Substitutions in a minibinder against a PemK/MazF family toxin

The target is a type II toxin-antitoxin system PemK/MazF family toxin from Levilactobacillus parabrevis.

Target sequence: METNEIAIVYLAFTQSSGGKRRPVIVIDDFSKDLLCYPVTTKYAEKSTRIRKNYLEIVDWQAANLDKPSWIDVGTMYRLDKTLQMKIKKIGKLSVADIWRLAMFTREHESGM

Starting minibinder sequence: VSRKKRVKPEAAGRVSAADYGGDPDAPGYAIQYREYDEDTDNEDDGRNYFVLFSSKESLIAYLRERFADNPEALAKLLALL

A model of the two together, with the target as the first chain:
């Protein structure tokens, strides 16, 4: 996987029947681990504090997403690659959205 | 003396590759928790982590290493498991 690619990870807690299909933005693909941000469509019902970590994917159709979507940079997924987890590449962020994400994450780290 | 982080455990459990092809061999174990600075006025402002390992034992080993100098946080996370 390459940075800024969009993939579907197929994970569910065994006590739950929901949340099987989860889009993610690849941050780093290490030898043992995949680091990624989750992608969500559930923006409107979140508190203002949570939504400040959400970046709109402006070009979501070009990225092969089926709904308006947001990147949650306040959450980090660390996924052990030795699992038989199904991961399906579906697209990548547009050049403009890559720049928006870079500026957004820089702002959250340094307070620019 | 390094500054401690506090944690808010959110969820833990087995994770399967729930898929359309029926793969019974995709077990894993995950924990979700929020990590925040002890001086924050709202623990919801911290960073949320979702950490998935191939077994509960490997997840526990990771947490013991990650929080080796923070036994209070470690105890909270282990209690969820």
């Amino acid at each position: 996987m390459e940075t800024n690619e969009i993939a579907i990870v197929y994970l569910a807690f065994t006590q739950s029947s929901g949340g099987k299909r989860r889009p993610v933005i690849v941050i780093d693909d290490f030898s043992k681990d995949l680091l990624c941000y989750p992608v969500t469509t559930k923006y409107a019902e979140k508190s203002t504090r949570i939504r400040k970590n959400y970046l709109e994917i402006v070009d979501w159709q070009a990225a092969n997403l089926d709904k308006p979507s947001w990147i949650d940079v306040g959450t980090m997924y660390r996924l052990d690659k030795t699992l038989q987890m199904k991961i399906k590449k579906i697209g990548k962020l547009s050049v403009a959205d890559i720049w928006r994400l870079a500026m957004f994450t820089r702002e959250h780290e340094s307070g620019m | 003396v390094s500054r401690k982080k506090r944690v808010k455990p959110e969820a833990a459990g087995r994770v399967s590759a729930a898929d359309y092809g029926g793969d019974p061999d995709a077990p894993g174990y995950a924990i979700q928790y929020r990590e925040y600075d002890e001086d924050t006025d709202n623990e919801d402002d911290g960073r949320n982590y979702f950490v998935l390992f191939s077994s509960k034992e490997s997840l526990i080993a990771y947490l013991r290493e990650r929080f080796a100098d923070n036994p209070e946080a470690l105890a909270k996370l282990l209690a969820l498991l």

All structures and binding effects described here are computed, and none has been measured.

The first candidate carries G28Q, in the binder's second strand, where Gly28 grazes target Leu83. Against the starting design, which is the initial reference, it is predicted to be strongly damaging. No reliable bound arrangement emerges, perhaps because there is little room for a side chain here.

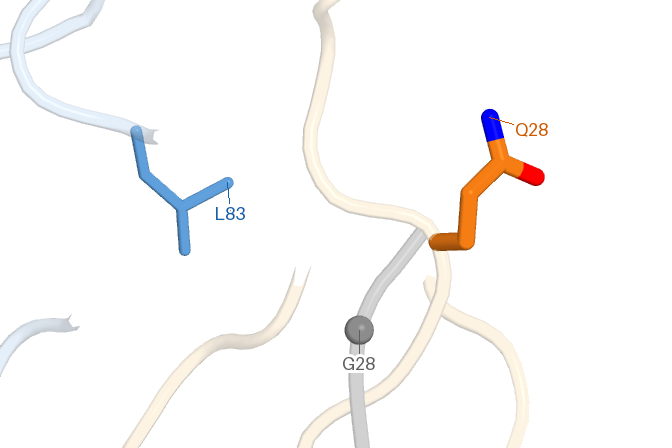
G28Q beside target Leu83, with the old residue in gray, the new in orange and the target in blue. Here and below, any dashes link polar atoms that lie close in one sampled model; the text counts only contacts that most of the models share.

In Y20M+R47L, the binder gives up a loop tyrosine resting on target Tyr10 and a third-strand arginine skimming target Val73, Gly74 and Met76. The pair is predicted to be tolerated, and the reference stands. Met20 meets target Arg21, Leu47 meets target Gly74, and binder Asp19 takes over at Tyr10, which may compensate.

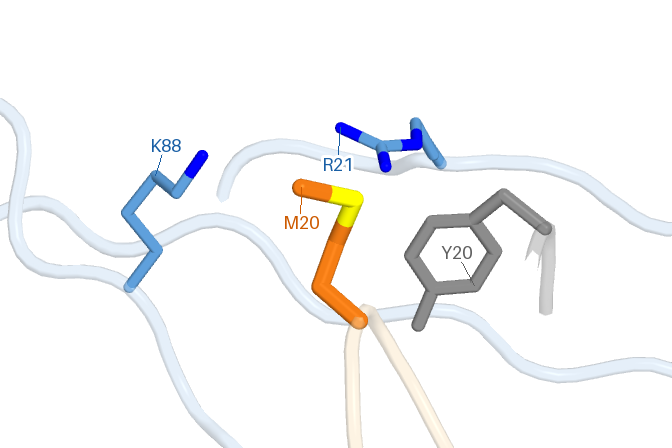
Y20M near target Arg21 and Lys88, with the old binder overlaid on the new pose.

N42W replaces a loop asparagine that lies against target Arg49. The predicted effect is neutral, and the substitution is not kept. Trp42 finds no lasting contact, but binder Asp44 now reaches Arg49, suggesting that neighbours in this loop can cover for each other.

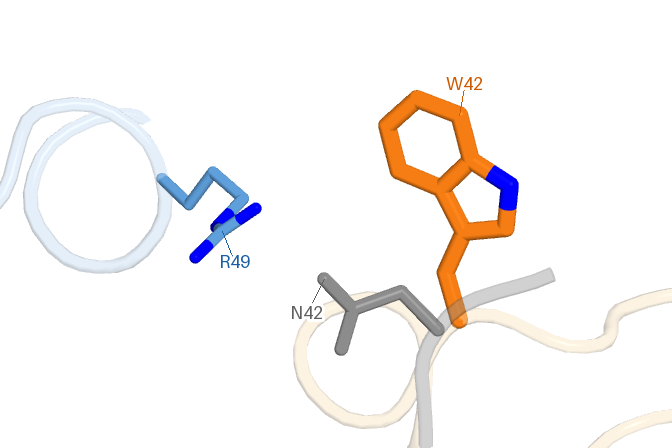
N42W shown with target Arg49.

Y49V shortens a third-strand side chain that rests on target Met76. This is predicted to be damaging, and the binder can no longer be placed with confidence. Valine generally suits strands but is probably too small to replace the ring.

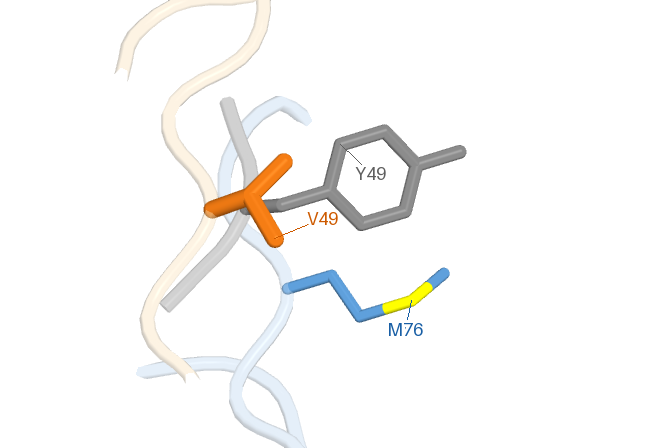
Y49V shown with target Met76.

R47E reverses the charge of the binder arginine that brushes target Val73, Gly74 and Met76. The prediction is of a damaging change, with no dependable pose. Since leucine is tolerated here alongside Y20M, the fault may lie in adding a negative charge beside the binder's acidic loop.

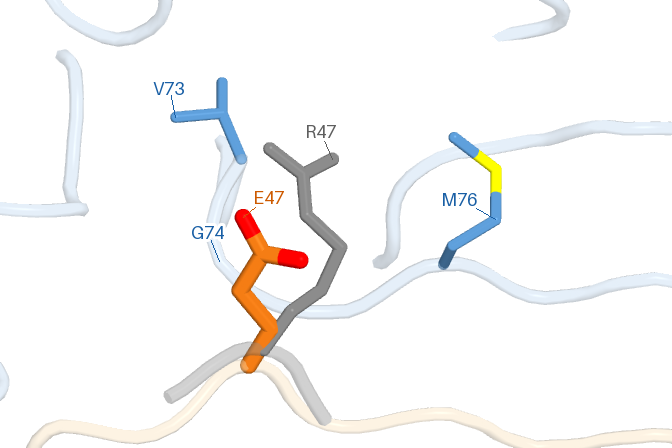
R47E with target Val73, Gly74 and Met76.

S16T adds a methyl group to a loop residue whose backbone hydrogen-bonds to that of target Ala12. It is predicted to be tolerated, leaving the reference unchanged. The backbone bond is lost, possibly offset by a new hydrogen bond from binder Tyr62 to target Arg78.

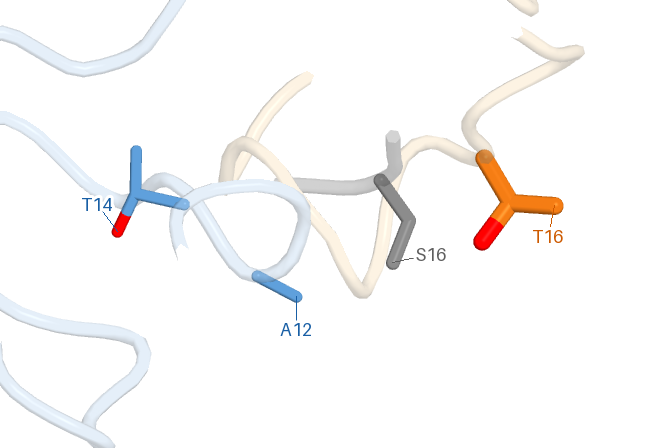
S16T with target Ala12 and Thr14.

D44E lengthens an acidic loop residue that has no stable target contact. The candidate is predicted to be advantageous and becomes the reference. Glu44 lightly touches target Ser47, Arg49, Ile50 and Asn53, while binder Asp19 settles against target Tyr10. The extra methylene plausibly brings the carboxylate closer to the positively charged Arg49.

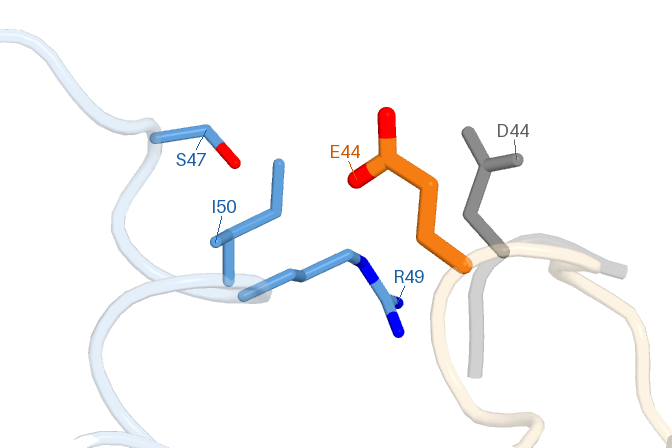
D44E with target Ser47, Arg49 and Ile50.

V15L+D41E alters a first-strand valine lying on target Leu11, Ala12 and Phe13, and a loop aspartate with no steady partner. Together they are predicted to be advantageous, and both are carried forward. Leu15 retains only Phe13, and binder Arg14 and Ser16 lose their backbone bonds to the target, but binder Ser54 gains hydrogen bonds to target Asp80 and Thr82. The binder appears to reseat itself, although neither substitution can be credited alone.

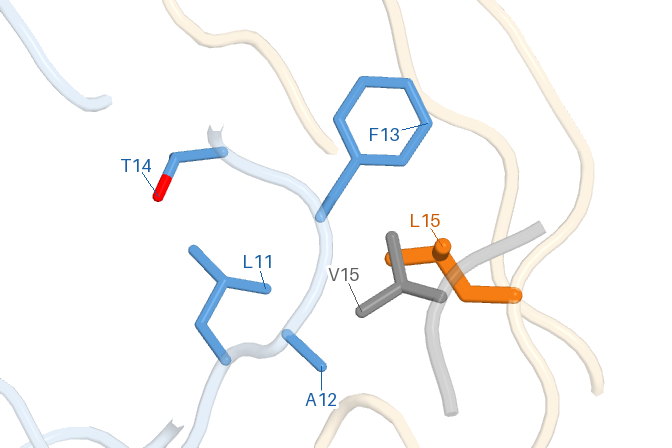
V15L with target Leu11, Ala12, Phe13 and Thr14.

Y20M is next tried alone. In the present reference, binder Tyr20 lies against target Leu83 and Met85 and shares a backbone hydrogen bond with target Lys86. The substitution is predicted to be damaging. Met20 keeps Met85 and the backbone bond but loses Leu83, so the ring may matter more in this seating than it does beside target Tyr10.

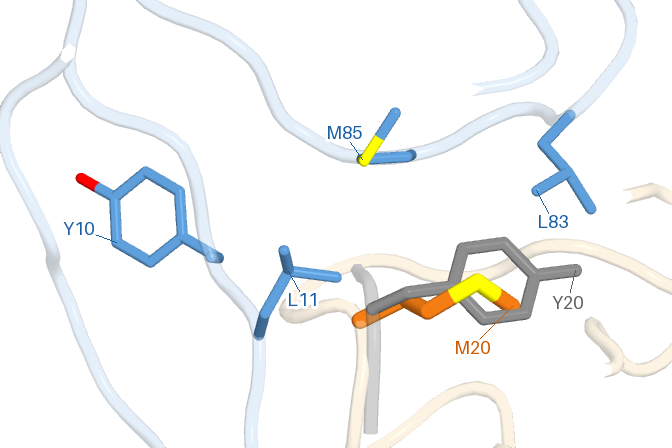
Y20M with target Tyr10, Leu11, Leu83 and Met85.

D23E+F50Y changes a loop aspartate with no regular contact and the third-strand Phe50, which sits among target Leu11, Phe13, Tyr77 and Leu79 and pairs its backbone with target Met76 and Arg78. A strongly damaging effect is predicted. Glu23 reaches target Gln84, while Tyr50 keeps the backbone bonds but exchanges both leucines for target Thr75. Other contacts also shift; a hydroxyl in a nonpolar pocket is a likely cause, though this pair does not isolate it.

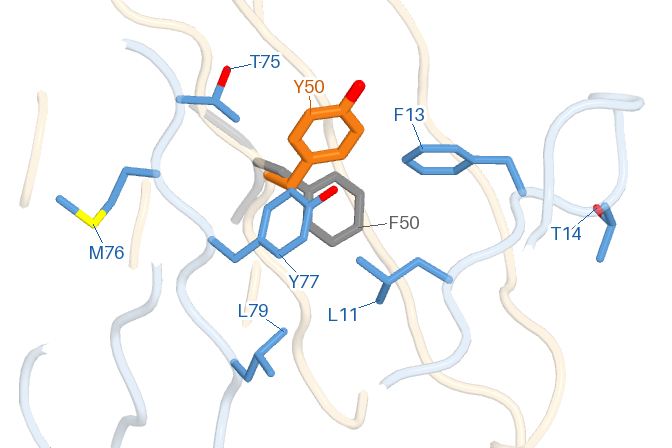
F50Y among target residues including Leu11, Phe13, Thr75, Tyr77 and Leu79.

Y20L puts a branched aliphatic side chain where the binder's tyrosine covers target Leu83 and Met85. It is predicted to be severely damaging and yields no trustworthy pose. Hydrophobic character alone seems insufficient without the reach or flat shape of the ring.

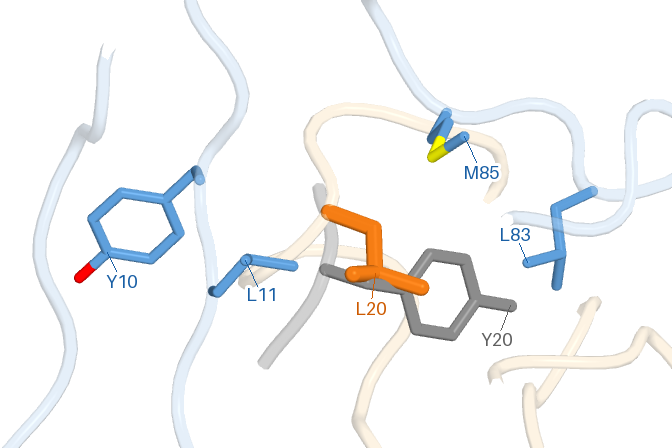
Y20L with target Tyr10, Leu11, Leu83 and Met85.

A12V+Y20A enlarges a first-strand alanine at the edge of target Phe13 and removes the binder's ring from target Leu83 and Met85. The combination is predicted to be highly damaging, with the binder's placement left uncertain. Loss of Tyr20 would fit the single substitutions there, but Val12 may contribute.

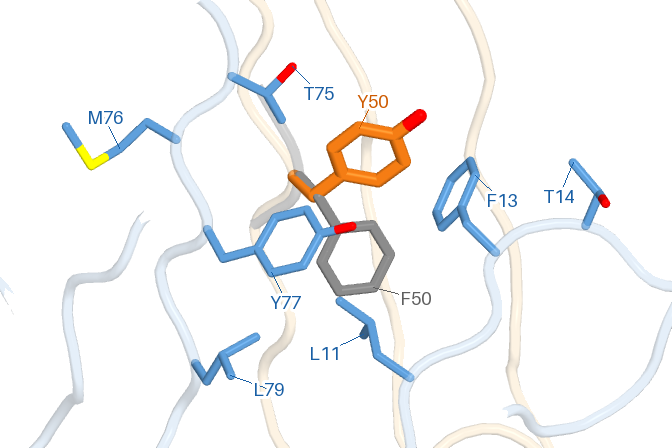
F50Y with target Leu11, Phe13, Tyr77 and Leu79.

That pair is preceded in the series by F50Y alone, made on the same reference, which adds a hydroxyl to the binder ring held by target Leu11, Phe13, Tyr77 and Leu79. By itself it is predicted to be strongly damaging. Tyr50 again loses both leucines, and a new salt bridge from binder Glu44 to target Arg49 does not rescue it. The hydroxyl is thus sufficient for the penalty, probably because it is costly to bury. Neither this candidate nor A12V+Y20A is kept.

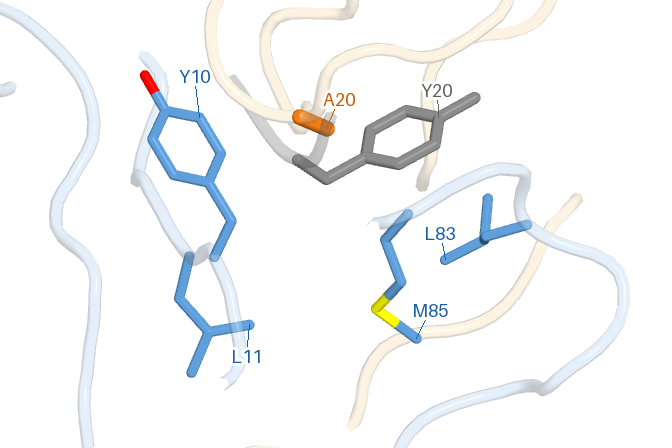
Y20A with target Tyr10, Leu11, Leu83 and Met85.

A26W introduces a bulky ring at a loop position just within reach of target Leu83. The predicted result is very damaging. Trp26 makes no stable contact and binder Ser54 comes away from Leu83, suggesting that the bulk disturbs this edge of the interface.

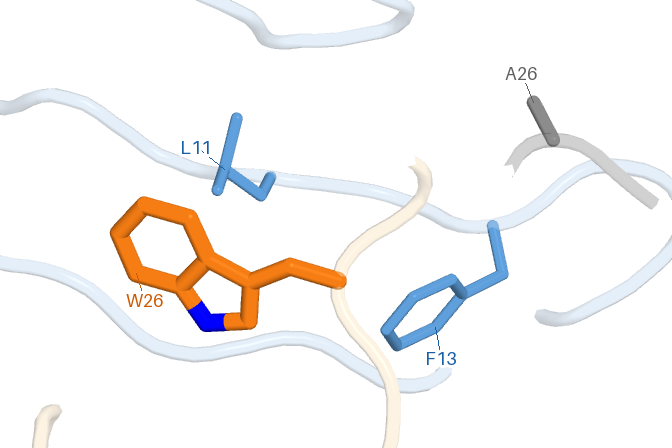
A26W with target Leu11 and Phe13, the old binder superimposed on the new pose.

Y49F removes the hydroxyl from the binder ring on target Met76. Predicted to be advantageous, it joins the reference. Phe49 holds the same contact, and binder Glu44 now lies more closely against target Arg49 and Ile50. Taken with Y49V, this suggests that the ring is useful and its hydroxyl is not.

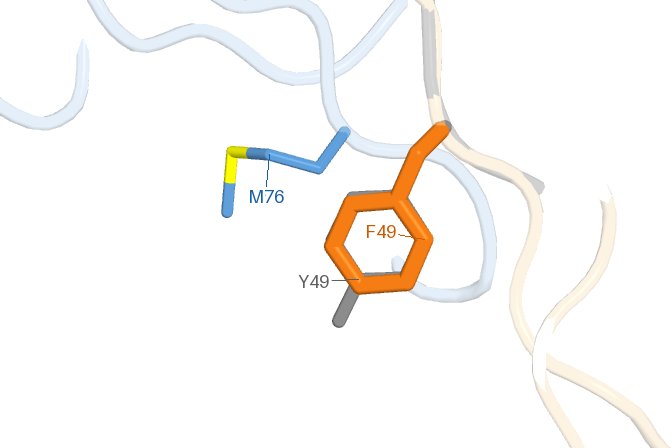
Y49F shown with target Met76.

P27W+E44Q replaces a loop proline grazing target Leu83 and the glutamate that hydrogen-bonds to target Ser47 and lies on Arg49 and Ile50. The candidate is predicted to be strongly damaging, and no convincing complex forms. Added bulk, lost proline rigidity or lost charge could each be responsible.

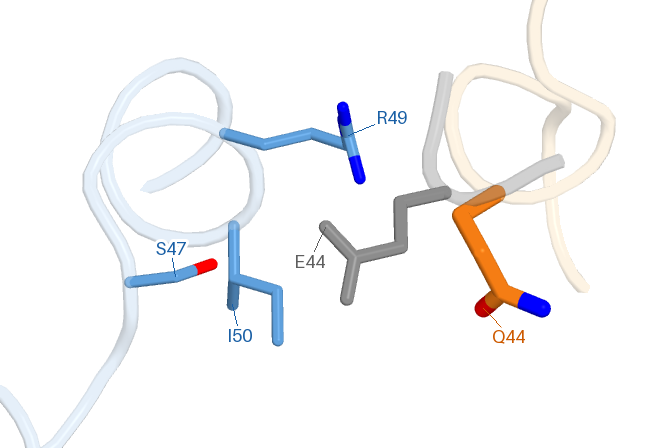
E44Q with target Ser47, Arg49 and Ile50.

R47K+F53W changes two third-strand residues: Arg47, loosely touching target Tyr37, Val73, Gly74 and Met76, and Phe53, resting on target Arg78 and Asp80. A damaging effect is predicted. Lys47 settles on Met76 and Trp53 adds target Asp33, but binder Glu44 loses its hold on target Ser47, Arg49 and Ile50. That loss may outweigh the gains, and it cannot be assigned to either substitution.

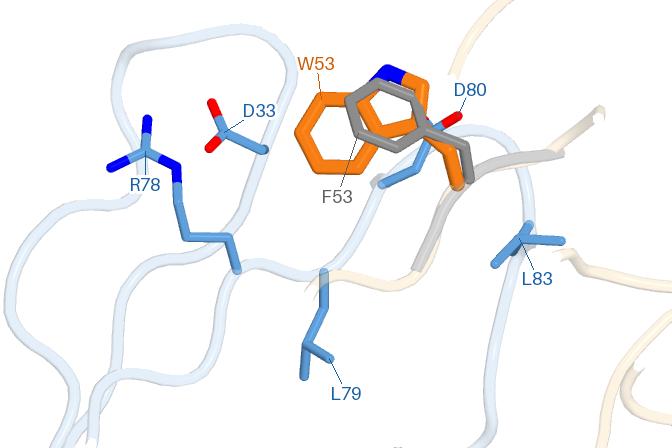
F53W with target residues including Asp33, Arg78 and Asp80.

F50Y is then made in the reference containing Phe49, where binder Phe50 still contacts target Leu11, Phe13, Tyr77 and Leu79. Once more it is predicted to be severely damaging. Both leucine contacts disappear, binder Leu52 leaves target Leu79 and Met85, and binder Tyr20 loses its bond to target Lys86. The misfit appears to spread beyond the pocket.

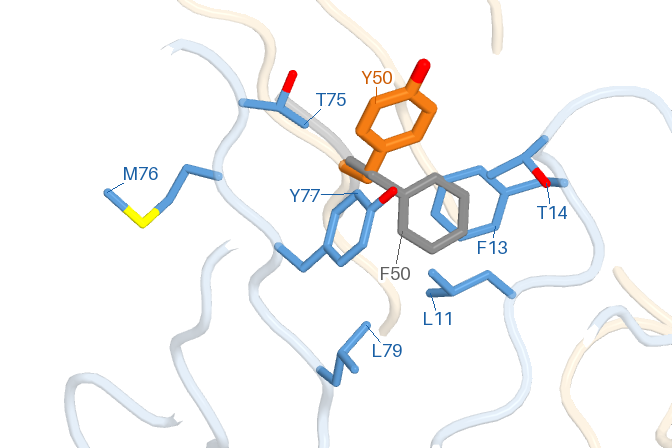
F50Y with target residues including Leu11, Phe13, Tyr77 and Leu79.

F53L trims the binder side chain lying on target Arg78 and Asp80. It is predicted to be advantageous and is retained. Leu53 touches only Asp80, and binder Ser54 loses its hydrogen bond to target Thr82, so the contacts do not explain the gain.

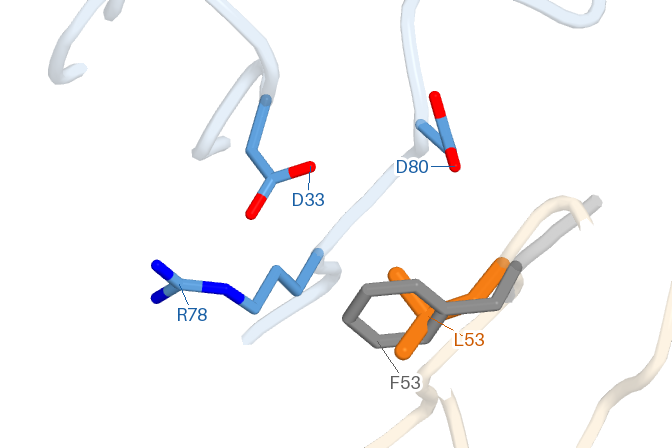
F53L with target Asp33, Arg78 and Asp80.

The best design overall combines V15L+D41E+D44E+Y49F+F53L. It is predicted to be far better than the start and has a confidently modelled interface.

Final sequence: VSRKKRVKPEAAGRLSAADYGGDPDAPGYAIQYREYDEDTENEEDGRNFFVLLSSKESLIAYLRERFADNPEALAKLLALL

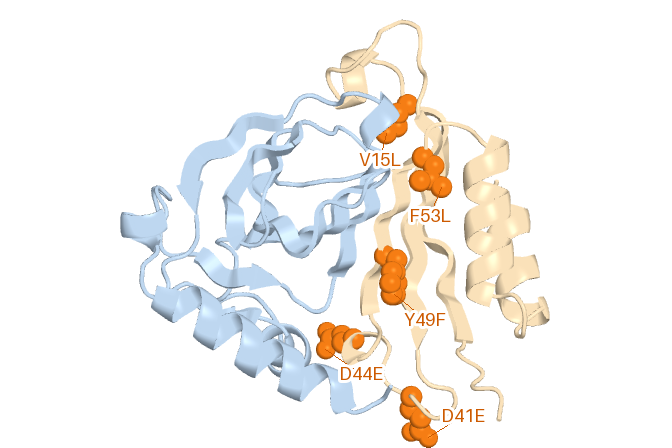
The final complex, with the target in pale blue, the binder in pale orange and the substituted side chains as orange spheres.

The predictions favor a binder whose third strand pairs, through the backbones of Asn48, Phe50 and Leu52, with target Gly74, Met76, Arg78 and Asp80, followed by Ser54 hydrogen-bonding to Asp80. Along this strand they favor phenylalanine at position 50 for the pocket of target Leu11, Phe13, Tyr77 and Leu79, phenylalanine at 49 over target Met76, and leucine at 53. On the flanks they favor tyrosine at 20 against target Leu83 and Met85, and glutamate at 44 beside target Ser47 and Arg49. Binder Leu15, on target Phe13, is supported only together with Glu41. They disfavor a hydroxyl on the ring at binder position 50, valine at 49, glutamate at 47, nonaromatic replacements at 20 in the final seating, and the larger side chains tried at 26 and 28.